User: An isoleucine juts from a helix of my target, a redoxin domain-containing protein from the Chryseobacterium group, and a minibinder is modelled against it.

The target sequence is MTFGILHSQELKTYSFQNLPEKLEKPTLIYMKTSWCSICKIQMHQIEKDPELKNQMNEKVYFVIFDTEKSKEKIEFFGKTYQYISNGNAGIHELALELERNKKPVYPTWILINSAGKVLFYQEGLIDNKSLKTMIRKAF

The starting binder is NKEKKAEKLMKKIEKKIDKADFDDPKQMKEAKKLAKQKMGLVAYLRDGDYSKYAEEIYGRVGYFDENDEFVEYDPEEFYNQ

Backbone model:
């Protein structure tokens, strides 16, 4: 019996609610919606790159943030954010904060260090090389 | 008006991307081209200057300084370190 070599190709994800209280790694936030067609390209690219997935699993807290369907209160770096609904439409306040109150764009990538400083911000589709660079430079 | 035409085109682009087979290299290449086109339309609708930033909106990487102002990294320095 070979000692099991379990190759995890599964991308580990977090919610804001299950982040550790003491953050030992940067938080990589991926803002999306269910209707975001570009987000489908993005996730397909990541899924096809085991090296990137391993780096993400090891080096960041990867948070997939559906800004229209995440309706629970979020506490993040000492502030509290609520979901805002206008009838059948809505968006989370944290999304507006992360976009600096501009109209949200999807996908959007934000890398935040353990002190709450945004190290990297990018709107739109990002290639895997750029994600690897972003993660590497966060250390 | 031009804003309504841009929104209509964005929806057509979204439908084309949704139907693409990303495992087919030709369809994936086309889907990425459509994604760049959509982001140019988003820039137009948000900032009013589609032609200026259509191809450069993707890949702009930066951070926010002490005054909460966006500061773009130099792309050459970002990728070469």
């Amino acid at each position: 019996m070979t000692f099991g070599i379990l190759h995890s190709q599964e991308l580990k994800t977090y919610s804001f609610q299950n982040l550790p209280e003491k953050l030992e790694k940067p938080t990589l936030i991926y803002m999306k919606t269910s209707w975001c067609s570009i987000c489908k390209i993005q996730m397909h690219q990541i899924e096809k790159d085991p090296e990137l997935k391993n780096q993400m699993n090891e080096k960041v807290y990867f948070v997939i943030f559906d800004t229209e369907k995440s309706k629970e209160k979020i506490e993040f770096f000492g502030k509290t954010y609520q979901y805002i609904s206008n009838g059948n439409a809505g968006i989370h306040e944290l999304a507006l904060e992360l976009e600096r109150n501009k109209k949200p764009v999807y996908p959007t990538w934000i890398l935040i260090n353990s002190a709450g400083k945004v190290l990297f911000y990018q709107e739109g589709l990002i290639d895997n090389k750029s994600l690897k660079t972003m993660i590497r430079k966060a250390f | 008006n031009k804003e309504k035409k841009a929104e209509k085109l964005m929806k057509k682009i979204e439908k084309k991307i949704d139907k693409a087979d990303f495992d087919d290299p030709k369809q994936m290449k086309e889907a990425k081209k459509l994604a760049k086109q959509k982001m140019g339309l988003v820039a137009y609708l948000r900032d009013g200057d589609y032609s200026k930033y259509a191809e450069e909106i993707y890949g702009r990487v930066g951070y926010f300084d002490e005054n909460d102002e966006f500061v773009e990294y130099d792309p050459e320095e970002f990728y070469n370190q």

What does the interface look like?

Expert: That isoleucine is the target's Ile41. The binder's first two helices gather around it, while its strands and tail lie along the target strand running from Leu119 to Glu123. Every structure and binding effect here is computed, not measured.

User: Taking the starting binder as the parent sequence, how does Tyr58→Arg change affinity?

Expert: It probably lowers it. This loop tyrosine rests on target Gly124, whereas arginine makes a backbone hydrogen bond with target Leu125. The pose shifts, and binder Ile17 leaves target Ile41, which may outweigh the new bond.

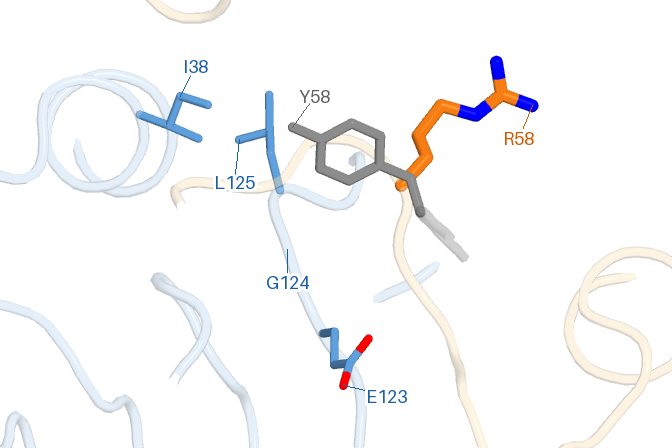
Tyr58→Arg near target Gly124 and Leu125, with the old side chain gray, the new one orange and target residues blue. Throughout, dashed lines are the polar contacts of just the one model drawn; the discussion ignores those that don't recur across predictions.

User: Imagine a candidate differing only by Phe70→Trp. How does it compare?

Expert: Predicted affinity is comparable. Either ring on the second strand lies against target Tyr121, so the larger one seems to add little.

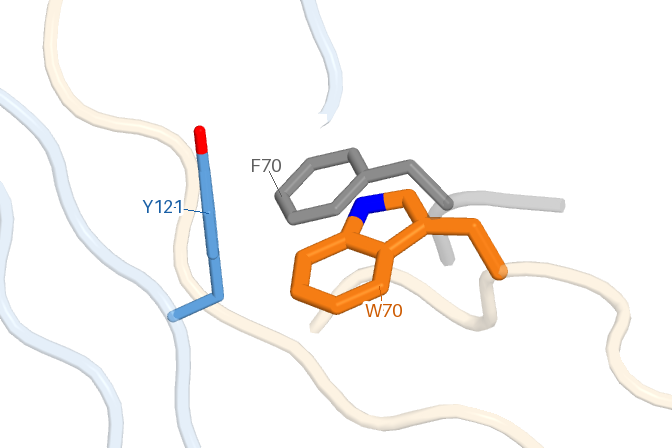
Phe70→Trp beside target Tyr121.

User: Summarise the consequence of Ile17→Asp.

Expert: Binding is predicted to weaken. On the first helix, isoleucine covers target Ser37 and Ile41. Aspartate hydrogen-bonds to Ser37 but abandons Ile41, and the pose moves. A charge is probably a poor fit for this greasy patch.

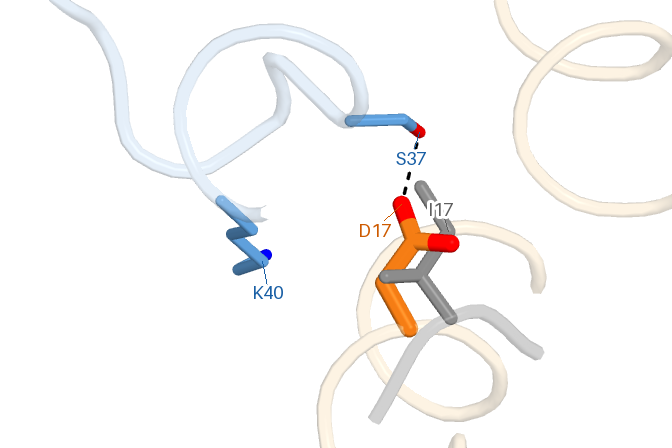
Ile17→Asp near target Ser37 and Lys40, with the old binder laid onto the new pose.

User: Were the binder to carry Lys32→Glu, how would it fare?

Expert: Likely worse than the parent sequence. This second-helix lysine lies along target Gln45 and hydrogen-bonds to it. Glutamate touches target Leu125 instead, and losing the Gln45 bond plausibly contributes.

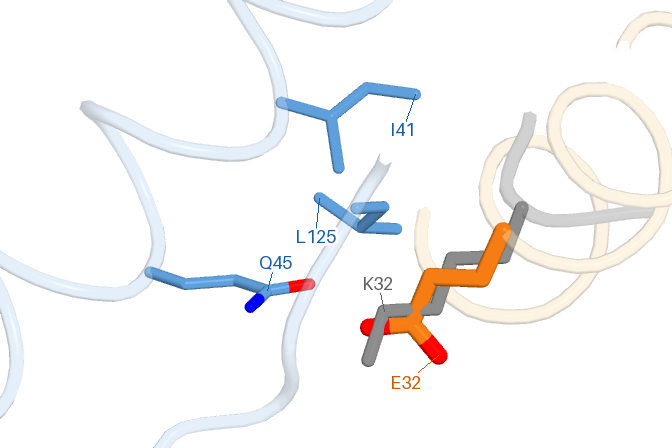
Lys32→Glu among target Ile41, Gln45 and Leu125.

User: What does Glu14→Arg do to affinity?

Expert: It probably reduces it. The first-helix glutamate sits against target Ser37, while arginine only grazes Ser37 and Trp35. A long, positive side chain seems ill suited here.

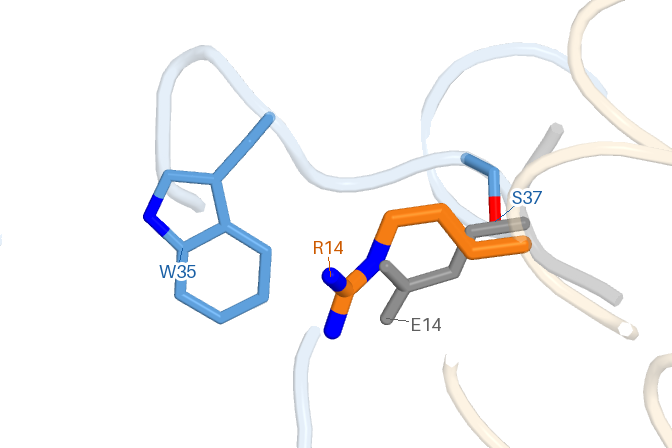
Glu14→Arg near target Trp35 and Ser37.

User: Picture a candidate with Lys32→Val/Ala35→Trp.

Expert: Predicted affinity is far lower, and no reliable pose emerges. Valine cannot make the lysine's bond to target Gln45, and tryptophan may crowd target Ile38, where the second-helix alanine fits. Their effects cannot be separated.

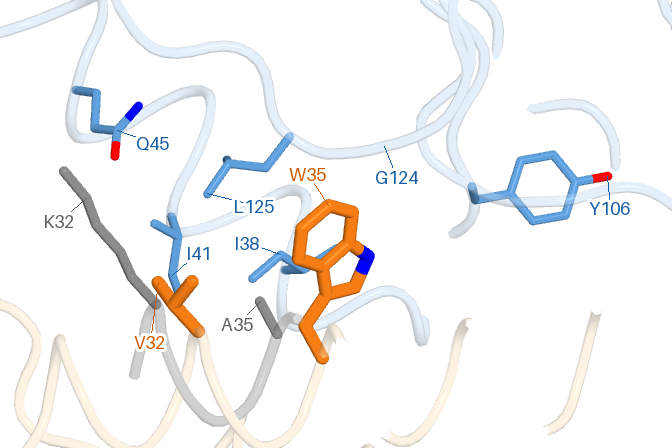
Lys32→Val/Ala35→Trp near target Ile38, Ile41 and Gln45.

User: Sum up Met28→Val.

Expert: Modelled binding is greatly reduced. From the second helix, methionine reaches target Ile41 and Gln45. Valine hardly meets Ile41, the pose shifts, and binder Ile17 and Ala31 also leave it. Branching next to the backbone may disturb the helix or its neighbours.

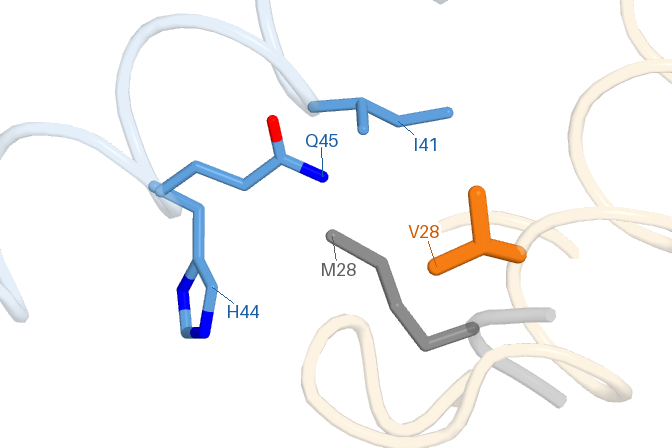
Met28→Val near target Ile41, His44 and Gln45.

User: How would Gly62→Ala/Tyr63→Glu fare?

Expert: Likely on par with the parent sequence. On the first strand, the glycine's backbone bond to target Tyr121 disappears, as does the tyrosine's faint touch on target Val118 and Leu119. A new salt bridge from binder Glu7 to target Lys103 may compensate.

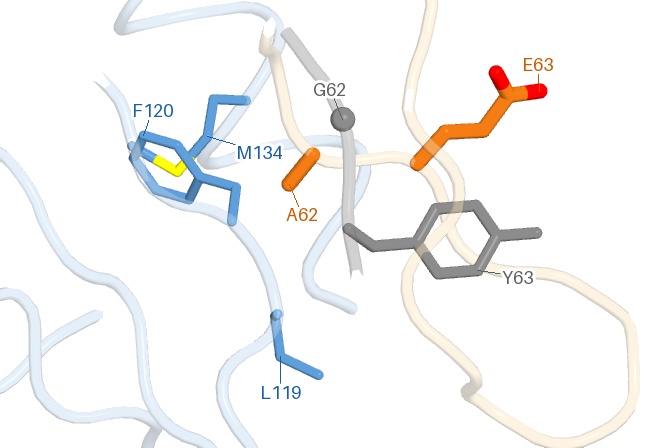
Gly62→Ala/Tyr63→Glu near target Leu119 and Phe120, with the old binder laid onto the new pose.

User: How does Ile17→Leu affect affinity?

Expert: It probably lowers it sharply. Leucine still meets target Ser37 and Ile41, though the binder's distant tail loses contacts with target Phe120, Ser130 and Thr133. Isoleucine's shape may matter, but the local contacts do not explain so large a drop.

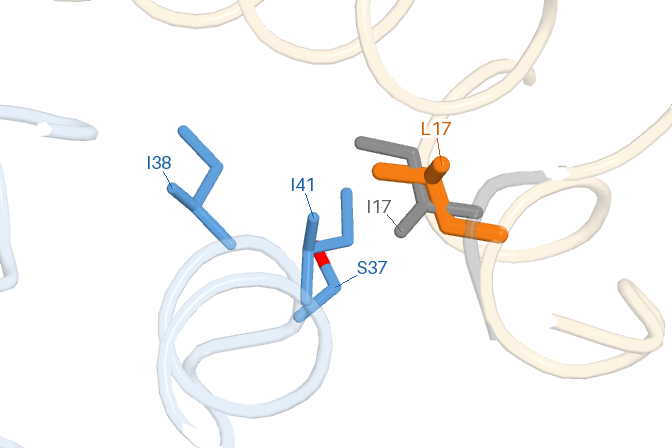
Ile17→Leu beside target Ser37, Ile38 and Ile41.

User: Suppose the only difference is Ile57→Gly.

Expert: Predicted affinity is far higher, and this candidate becomes the parent sequence. Neither loop residue steadily touches the target, but binder Arg60 now pairs its backbone with target Glu123, and binder Glu7 bridges to target Lys103. Glycine's flexibility may let the following strand settle against the target.

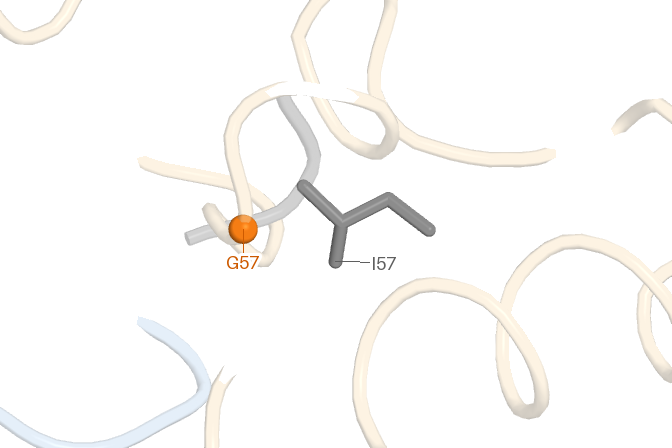
Ile57→Gly, with the old binder laid onto the new pose and no target residue close enough to draw.

User: What is the consequence of Tyr58→Arg on this background?

Expert: Modelled binding is enhanced, and the mutation is carried forward. Tyrosine now lacks a steady partner, whereas arginine lies against target Gln122, and binder Gly59 gains a backbone bond to target Glu123. The neighbouring glycine presumably lets the loop accommodate a mutation that hurt earlier.

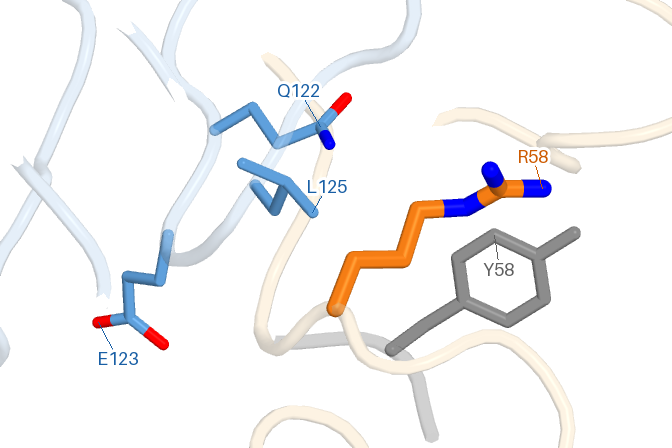
Tyr58→Arg near target Gln122, Glu123 and Leu125.

User: Were it to carry Arg46→Phe, how would it do?

Expert: Likely worse than the parent sequence. This second-helix arginine forms a salt bridge with target Glu123. Phenylalanine finds no lasting contact, so the missing charge pair is the probable cost.

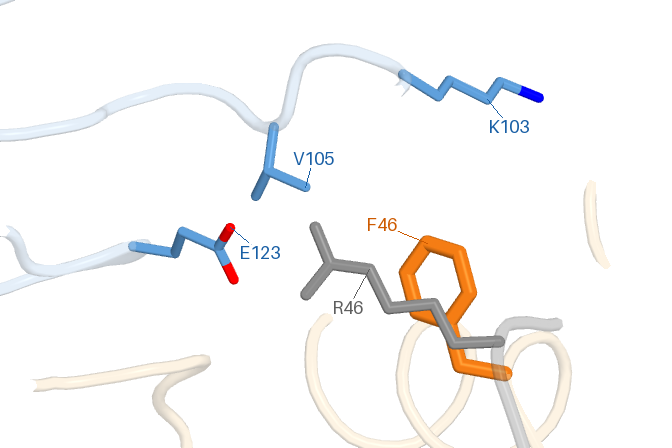
Arg46→Phe near target Lys103, Val105 and Glu123.

User: Does Glu14→Asp change affinity?

Expert: It probably leaves it unchanged. Glutamate hydrogen-bonds to target Ser37, and so does the shorter aspartate. Given the arginine result, an acidic group seems to matter more than its exact reach.

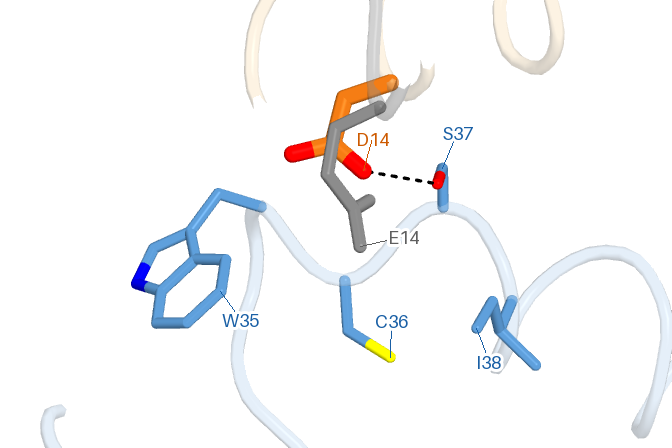
Glu14→Asp beside target Trp35 and Ser37.

User: Imagine a candidate with Ala31→Gln.

Expert: Expected affinity is far lower. The second-helix alanine nestles against target Ile41, which glutamine scarcely touches. Binder Lys32 also leaves Ile41, and the new contacts at binder Arg58 and Gly59 vanish. There seems to be room only for a small side chain.

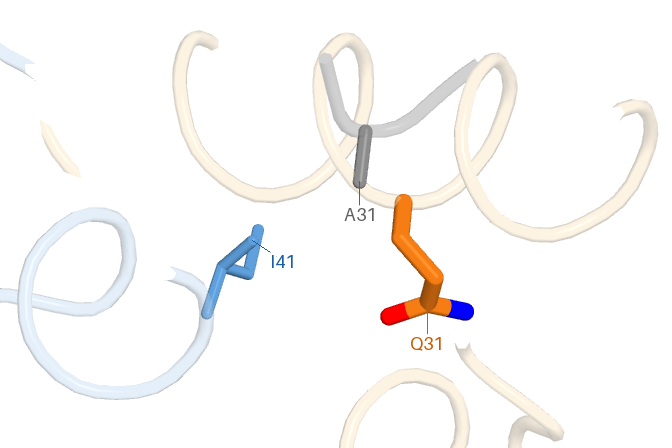
Ala31→Gln beside target Ile41.

User: Summarise Asp23→Glu.

Expert: Predicted binding is essentially unaltered. Both acids in this loop form a salt bridge with target Lys48. Hydrogen bonds from binder Asp23 and Phe22 to target His44 go, but glutamate rests against that ring, which apparently suffices.

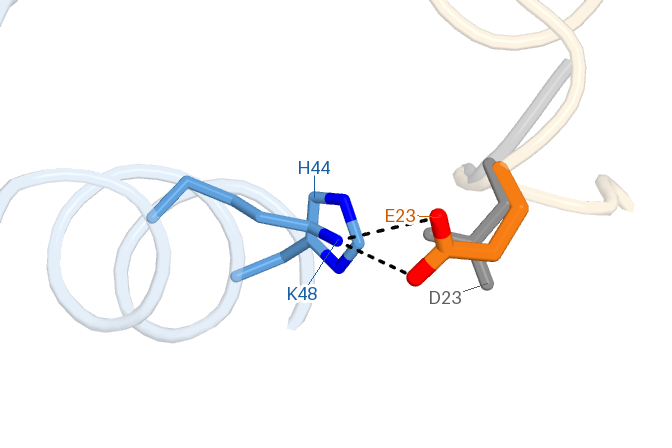
Asp23→Glu near target His44 and Lys48.

User: How would it fare with Met28→Asn?

Expert: Likely level with the parent sequence. Methionine here lies on target Ile41 and His44, while asparagine only brushes His44. That packing therefore looks dispensable. Valine's trouble may have been its shape, although it sat in a different parent sequence.

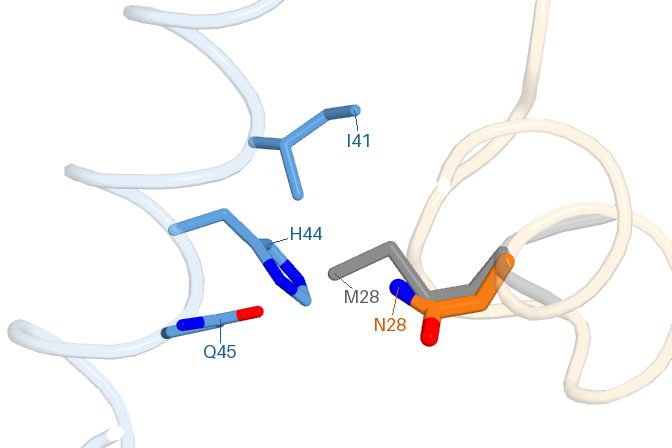
Met28→Asn near target Ile41, His44 and Gln45.

User: How does Pro75→Ala/Tyr79→Phe change affinity?

Expert: It probably raises it, and both mutations join the parent sequence. In the last helix, neither residue at 75 steadily touches the target. Phenylalanine gives up the tyrosine's hydrogen bond to target Gln122, keeps target Phe120, Ser130 and Thr133, and adds Ile126. A nonpolar ring may suit this pocket, but the credit could belong to either mutation.

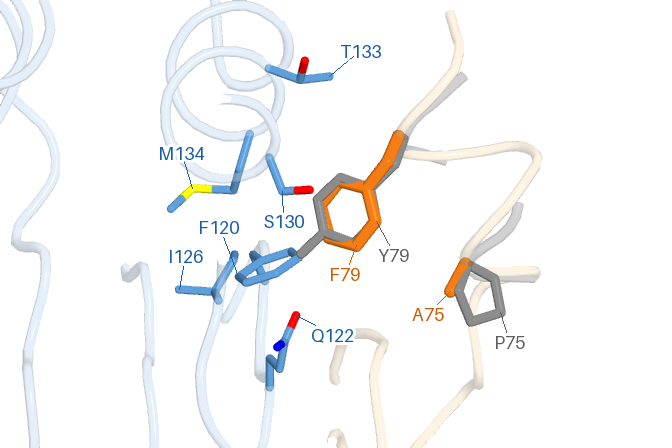
Pro75→Ala/Tyr79→Phe near target Phe120, Gln122, Ile126, Ser130 and Thr133.

User: Picture a candidate differing only by Arg60→Lys.

Expert: Predicted affinity is roughly unchanged. On the first strand, lysine loses the arginine's salt bridge to target Glu123 and hydrogen bond to target Tyr121, and sits near the like charge of target Lys102. Backbone pairing with Glu123 and packing on Tyr121 survive, suggesting they matter more.

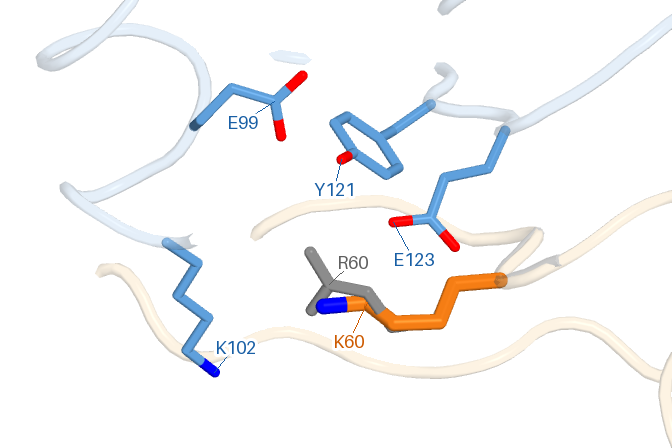
Arg60→Lys among target Lys102, Tyr121 and Glu123.

User: Which candidate is best overall?

Expert: The one carrying Ile57→Gly/Tyr58→Arg/Pro75→Ala/Tyr79→Phe, which is predicted to bind far better than the starting binder, with a confidently modelled interface.

Its sequence is NKEKKAEKLMKKIEKKIDKADFDDPKQMKEAKKLAKQKMGLVAYLRDGDYSKYAEEGRGRVGYFDENDEFVEYDAEEFFNQ

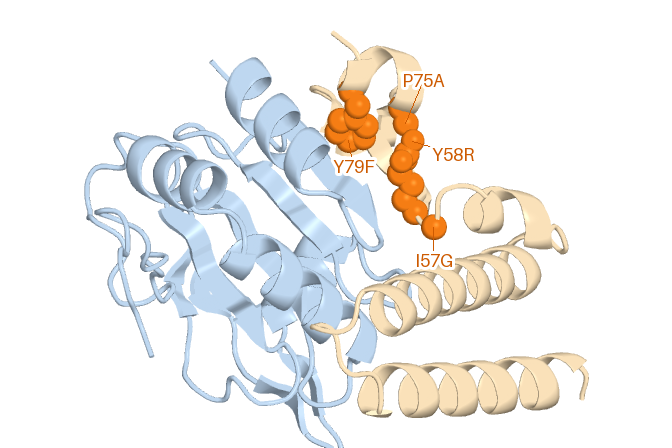
The final complex, with the target pale blue, the binder pale orange and side chains that differ from the start as orange spheres.

User: What does this target want from a binder?

Expert: Around target Ile38 and Ile41, the predictions favor a close nonpolar fit, with isoleucine at binder position 17 and alanine at 31 and probably 35. At the rim, they favor acids at 14 and 23 facing target Ser37 and Lys48, Lys32 facing target Gln45, and Arg46 facing target Glu123.

Along the target's strand, they favor backbone pairing from binder positions 59 to 62, apparently helped by Gly57, with Arg58 favored only alongside that glycine. Aromatic rings at 70, 78 and 79 cover target Tyr121, Phe120 and their neighbours.

They disfavor extra bulk at 31, leucine or aspartate at 17, valine at 28, charge reversal at 14 or 32, and trading the charge at 46 for a ring.